Mutating a minibinder against a bulb-type lectin domain-containing protein

Target, bulb-type lectin domain-containing protein: MNNYQSDGRDVVAGENQSMYIAGNIFNSTKNAYDAMLYKFNSSGAMIWNTSWGGSLDDYAYAVDINPSSSNIYVVGRTASLGENESDDILILSYDYSGTLQWNITWGGTSWDVGYDVKYASNFIYIIGYSNSFSLSEDIIVLKYNSSGLSVV

Starting binder: QRRRIEEELERGLRDLLDLLERVARARGSKDYARAKRAIIRMYESAPDPEEKQDVLEALKEALEKLFAEVMRRRRRRRRR

Computed backbone of the complex, before any changes:
Amino acid sequence: MNNYQSDGRDVVAGENQSMYIAGNIFNSTKNAYDAMLYKFNSSGAMIWNTSWGGSLDDYAYAVDINPSSSNIYVVGRTASLGENESDDILILSYDYSGTLQWNITWGGTSWDVGYDVKYASNFIYIIGYSNSFSLSEDIIVLKYNSSGLSVV
Amino acid sequence: QRRRIEEELERGLRDLLDLLERVARARGSKDYARAKRAIIRMYESAPDPEEKQDVLEALKEALEKLFAEVMRRRRRRRRR
């Protein structure tokens, strides 16, 4: 087993003192990074992990949860689904067992990066940045409902 | 009572927009008008004080995190 450099970018406490960690792992078969979500129990043992990625680099940067339900939200960036292979903001939802519920992207023709995600009262708030809409890196603020529909 | 809650919420919005400006300046972003309009729209469209407070708290936490990251990157560049 080759343990390439994986990193933890964000952590959130879950149910029964569990923890969810958003991170990244280099996939040598693809020669690209995959976004990762890890779950650990209260003793620090890994319960499961799951990867998300296409043929290009995909990163997870932040995670938050709905503490009342089984939904976990991850945000980052993807080169695998973006227009012209440029990065778009990546938004993922998982249940407590690590099963992907939905994925969506947001972005323009250049790179767009999701930096942080916060769950509150059935909404997901995302802060990121983008250079798809001006010559400088603009701060981007997004709001979605818990089913992944934009609520602008 | 209601007037006081509304005044506190509006102060919170002003503080959040000031934070947005500080973060934008620290990043070298010349245009943050899109983000400002989005925040105002989210706040104004929220139907009650609880949801307005959720907007303010969630975005403040996220912007503070981004600000801290920007400041860490600037310190690394200055050192080496």

All structures and binding outcomes here are computed predictions, not measurements.

1. In the starting binder, the first baseline, A35 touches target I139, and L59 lies against target Y125, I127 and V141. After A35→F + L59→Y, is the binder predicted to bind more or less avidly?

Result: Far less avidly, it seems, so the baseline stays. F35 reaches target V141 as well as I139, while Y59 hydrogen-bonds to the target's L142 backbone but leaves I127. The rings may be too bulky for this hydrophobic patch, though neither can be blamed alone.

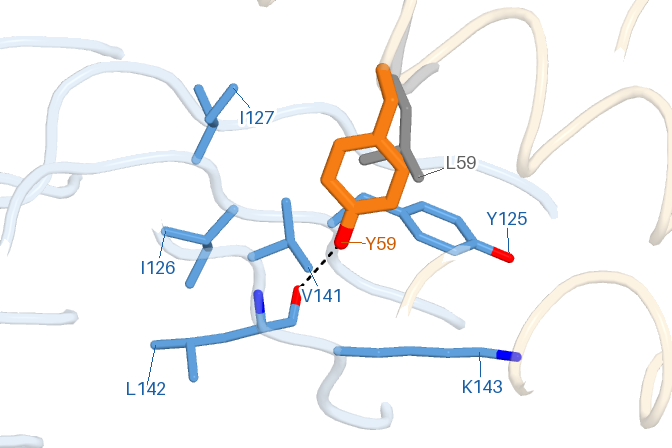
L59→Y near target Y125, I127, V141 and L142, with the old side chain gray, the new one orange and target residues blue. Each close-up shows one of several predicted models, with close polar atoms joined by dashes; a bond that most other predictions lack is treated as absent in the text.

2. Binder A62, in helix 3, rests against target D116 and I127. Is A62→R expected to be affinity-enhancing, affinity-reducing or affinity-neutral?

Result: About affinity-neutral in the model, and not kept. The arginine forms salt bridges with target D64 and D116 and a hydrogen bond to the V117 backbone. It also comes close to the positive target K118, which may cancel those gains.

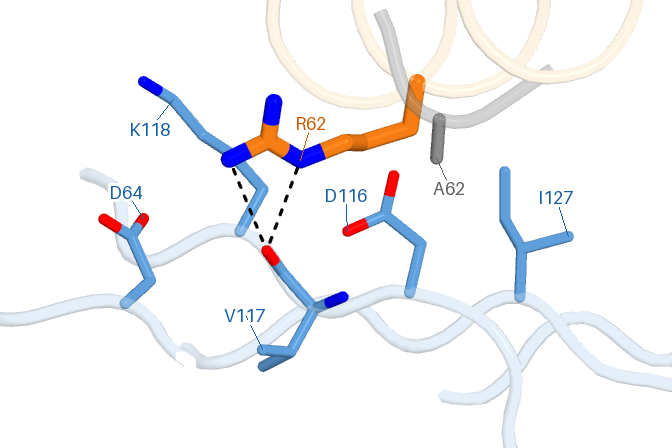
A62→R with target D64, D116, V117, K118 and I127.

3. One helical turn away, binder A58 touches target K118 and Y125. What is the predicted binding outcome of A58→V?

Result: Essentially unchanged binding is predicted, and alanine stays. Valine meets the same target residues, so the extra carbon apparently fits without adding anything useful.

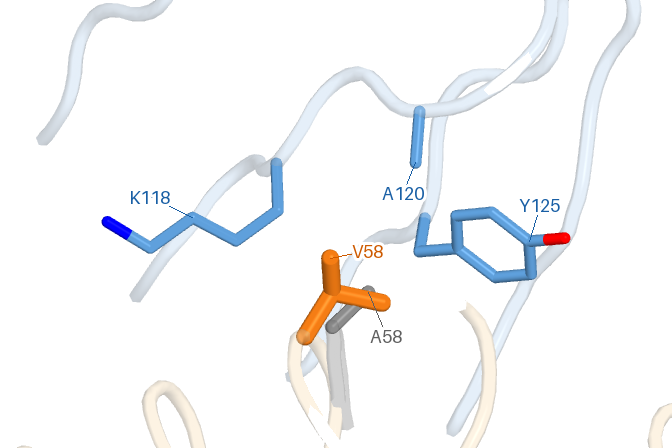
A58→V with target K118, A120 and Y125.

4. Binder K65, in helix 3, forms salt bridges with target D10 and D116 and leans on Y115. Does K65→F raise predicted binding?

Result: It doesn't; it lowers it, and lysine stays. Phenylalanine still touches target D116 but cannot form salt bridges, and binder E69 loses contact with target Y115. This acidic spot probably needs a positive partner.

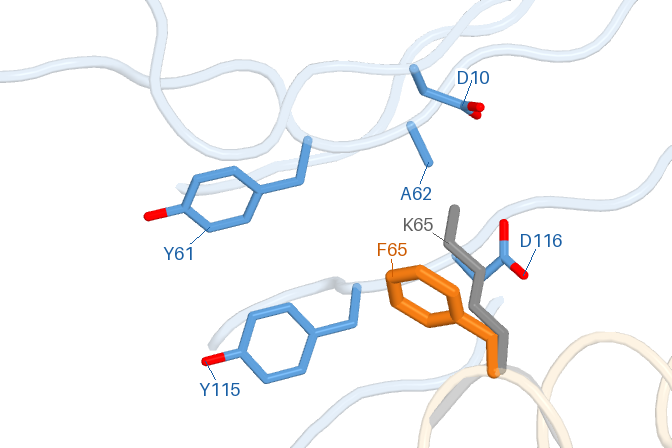
K65→F with target D10, Y115 and D116.

5. Binder L20, in helix 1, contacts target I139. After L20→F, is the binder expected to bind more or less avidly?

Result: Apparently neither; predicted binding looks unchanged, and the mutant is set aside. The ring keeps the contact with target I139 while binder A35 loses it, so one contact may simply grow at another's expense.

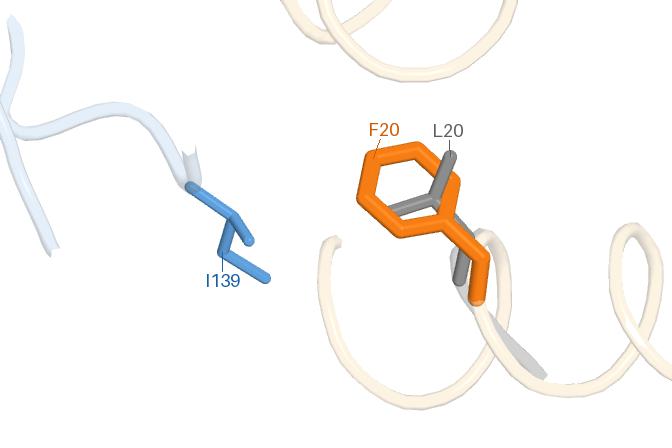
L20→F beside target I139.

6. Binder S29, in the loop between helices 1 and 2, hydrogen-bonds to the backbone of target E137. Does S29→I enhance predicted affinity, reduce it or leave it alone?

Result: It is computed to be affinity-enhancing, and this mutant becomes the baseline. Isoleucine gives up the hydrogen bond but nestles against target Y129, E137, D138 and I139. Burying that surface under a branched hydrophobic side chain is probably worth more than the lost bond.

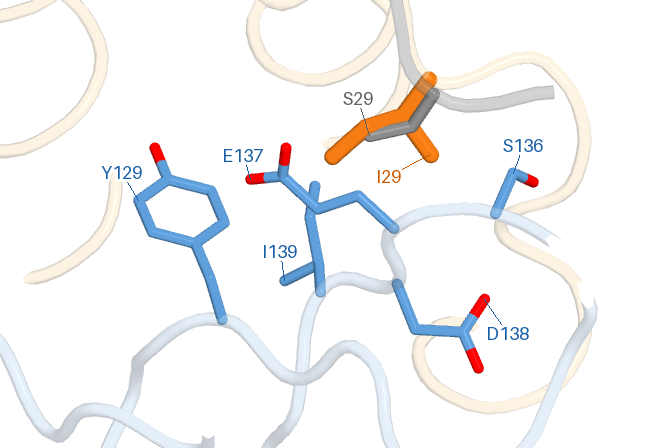
S29→I with target Y129, E137, D138 and I139.

7. In the new baseline, binder A62 still sits against target D116 and I127. How does modelled binding fare with A62→N?

Result: Modelled binding is about unchanged, so alanine stays. Asparagine keeps those contacts and hydrogen-bonds to the backbone of target Y125, but binder L59 loses target I127. The new bond may only repay that loss and the cost of stripping water from the amide.

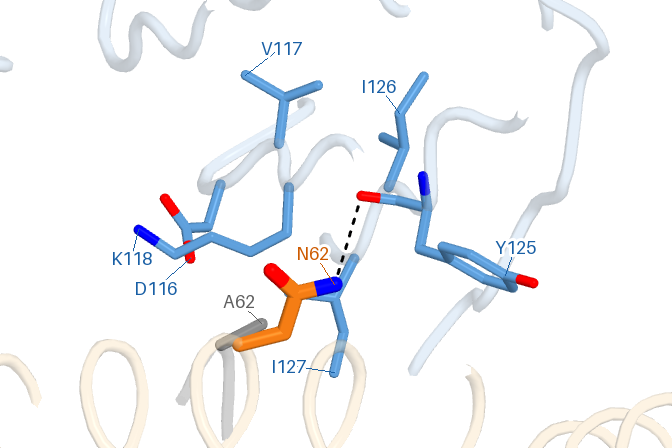
A62→N with target D116, Y125 and I127.

8. In binder helix 2, R34 only grazes target F133, D138 and I140, while A35 touches target I139. Does R34→W + A35→M raise predicted binding?

Result: It doesn't; it lowers it sharply, and both are dropped. W34 lies against target I140, and M35 spreads over target I139, I140 and V141, gains that do not explain the fall. As in mutant 1, enlarging binder A35 may crowd the interface, but again a second mutation clouds the cause.

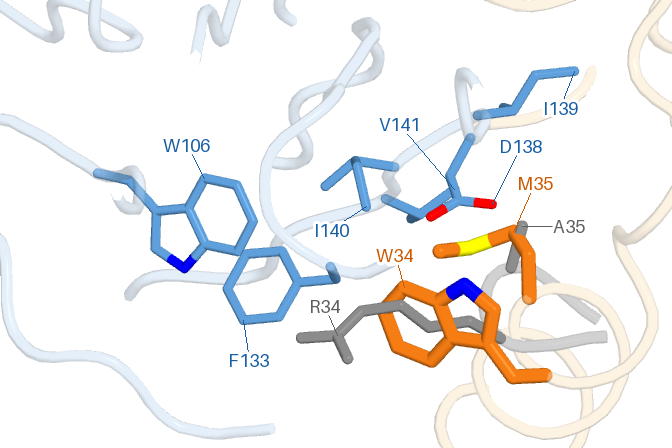
R34→W + A35→M with target F133, D138, I139, I140 and V141.

9. Binder R72, late in helix 3, makes no lasting contact with the target. After R72→E, is the binder predicted to bind more or less avidly?

Result: Apparently neither; computed binding looks unchanged, and the baseline stands. Glutamate finds no stable partner either, which is probably why reversing the charge matters so little.

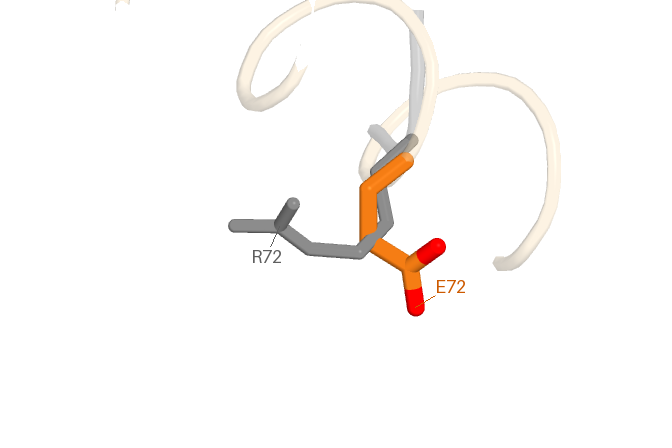
R72→E, with no target residue near enough to be drawn.

10. Binder A24, in helix 1, just brushes target I139, while M42, in helix 2, lies across target Y125, V141, L142 and K143. Is A24→F + M42→D predicted to be affinity-enhancing, affinity-reducing or affinity-neutral?

Result: Strongly affinity-reducing in the model, and neither is kept. F24 settles against target I139, but D42 retains only target Y125. Putting a short, charged side chain on a largely hydrophobic patch is a plausible cause, although the bulk of F24 could also contribute.

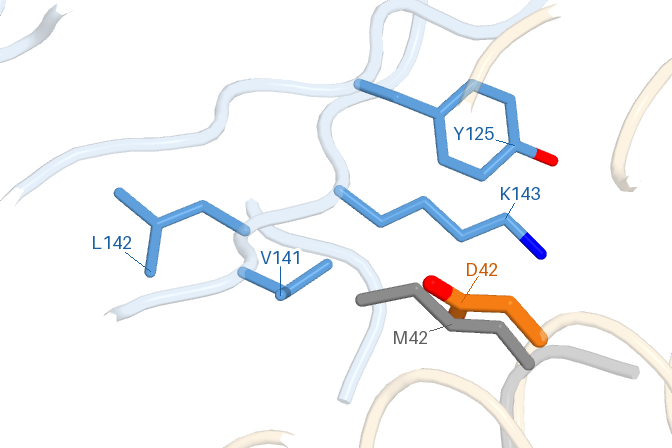
M42→D with target Y125, V141, L142 and K143.

11. Binder R27, in helix 1, lies against target Y129 and forms a salt bridge with E137. What binding outcome is computed for R27→K?

Result: Roughly unchanged binding is computed, and the mutation is not adopted. Lysine preserves both the packing and the salt bridge, so one long, positive side chain seems to serve as well as the other.

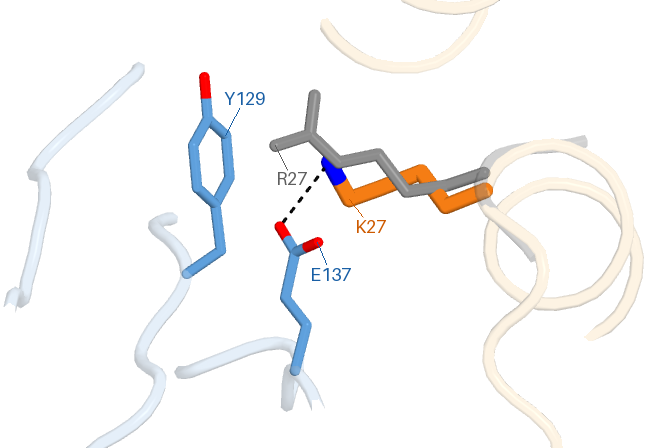
R27→K with target Y129 and E137.

12. Binder R27 still touches target Y129 and pairs with E137, while binder R72 has no regular partner on the target. Does R27→M + R72→E raise predicted binding?

Result: It does, and both join S29→I in the baseline. Methionine gives up the salt bridge and fits against target Y129, S136 and I139, while E72 stays unengaged. Elsewhere, binder E51 gains a salt bridge with target K143. Since R72→E alone was neutral, the gain probably comes from M27, whose flexible, nonpolar chain should suit the tyrosine and isoleucine.

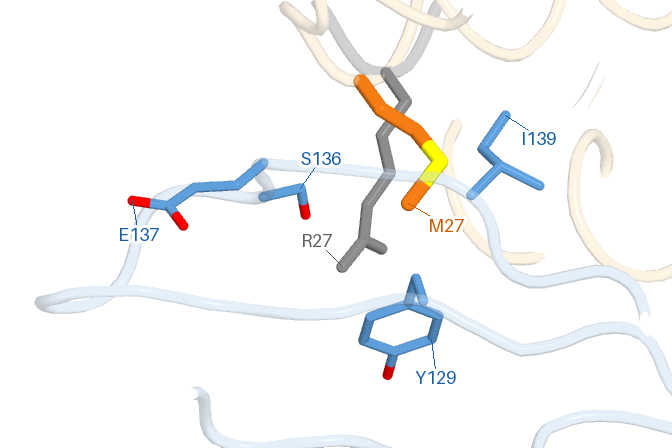
R27→M with target Y129, S136, E137 and I139.

13. Binder M27 now contacts target Y129, S136 and I139, and binder E69, in helix 3, touches target Y115. After M27→Q + E69→V, is the binder expected to bind more or less avidly?

Result: Less avidly, the prediction suggests, so the baseline holds. Q27 keeps target Y129 and hydrogen-bonds to E137 but leaves S136 and I139. V69 still touches target Y115, though binder K65 no longer does. Lost hydrophobic contact at position 27 may matter, but the two effects cannot be separated.

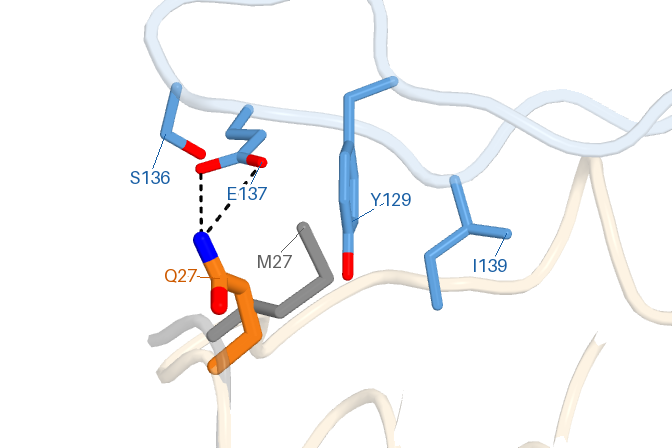
M27→Q with target Y129, S136, E137 and I139.

14. Binder A62 meets target D116 and I127, and binder E69 meets target Y115. Is A62→N + E69→V modelled as affinity-enhancing, affinity-reducing or affinity-neutral?

Result: Affinity-reducing, by prediction, and not carried forward. N62 again bonds to the backbone of target Y125, and V69 stays on target Y115. As in mutant 13, the salt bridge from binder E51 to target K143 disappears. A62→N was neutral on an earlier baseline, so suspicion falls on E69→V.

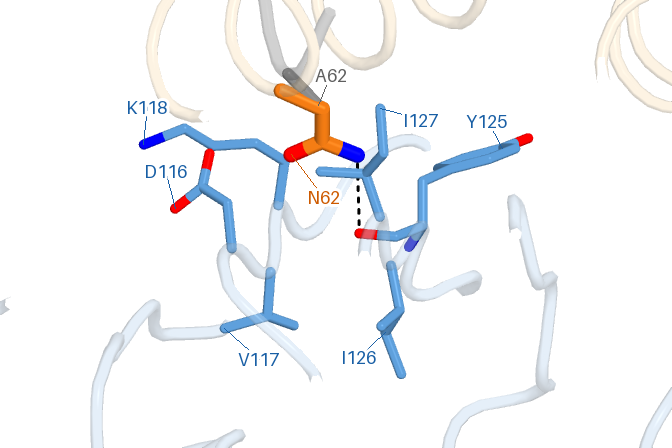
A62→N with target D116, Y125 and I127.

15. Binder M42 spans target Y125, V141, L142, K143 and V152, and binder R73, in helix 3, hydrogen-bonds to target Y129. What is the predicted binding outcome of M42→I + R73→H?

Result: Predicted binding is much the same, and neither is adopted. I42 keeps target Y125, K143 and V152 but loses V141 and L142, and H73 makes no persistent contact. A hydrophobic residue at position 42 may be enough, and the R73 bond looks dispensable, unless the two effects offset each other.

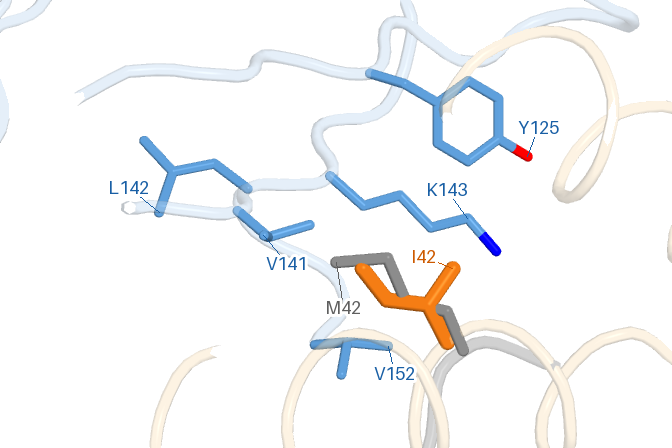
M42→I with target Y125, V141, L142, K143 and V152.

16. Binder M42 covers that same patch around target Y125 and V141, and binder E69 rests on target Y115. Does M42→I + E69→V raise predicted binding?

Result: It doesn't; it lowers it, and the baseline remains. I42 makes the same contacts as in mutant 15, while V69 has no consistent partner and binder K65 slips off target Y115. Every mutant containing E69→V has fared worse, which implicates it, though it is never tested alone. Valine's poor fit to helices is one possible reason.

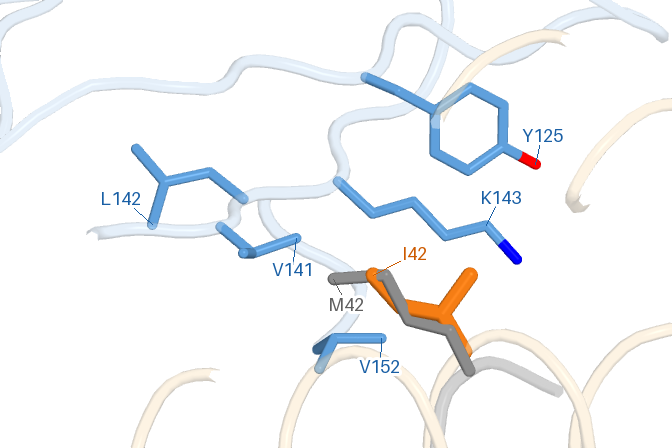
M42→I beside target Y125, V141, L142, K143 and V152.

The best design overall carries S29→I + R27→M + R72→E. It is predicted to bind better than the starting binder, and its interface is modelled with confidence.

Final binder: QRRRIEEELERGLRDLLDLLERVARAMGIKDYARAKRAIIRMYESAPDPEEKQDVLEALKEALEKLFAEVMERRRRRRRR

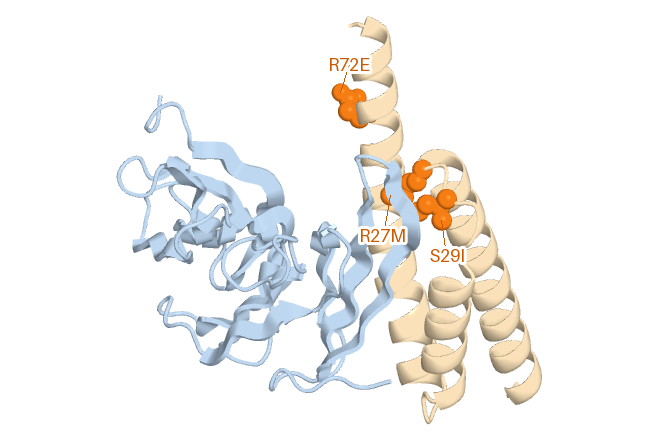
The whole final complex, with the target pale blue, the binder pale orange and the changed side chains M27, I29 and E72 as orange spheres.

What does this target want from a binder? The predictions favor hydrophobic cover for the target's strands at Y125, I127, Y129, I139 and V141. Binder L20, V23 and A35 gather around target I139, while binder I39, M42, V55, L59 and L63 cover the neighboring patch. The gains come near target Y129 and I139, with isoleucine at binder position 29 and, most likely, methionine at 27, even at the price of a hydrogen bond and a salt bridge.

Around this core, the predictions favor complementary charges, most clearly a positive residue at binder position 65 facing target D10 and D116. In the final model, binder E61, E51 and R34 also pair with target K118, K143 and D138, respectively. Extra polar bonds at binder position 62 and extra bulk at 20 or 58 bring no predicted benefit.

The predictions argue against replacing binder K65 with an aromatic ring. With less certainty, because these mutations come only in pairs, they also favor keeping binder position 35 small, 42 hydrophobic and 59 a leucine, and avoiding large rings at 24 and 34 and valine at 69.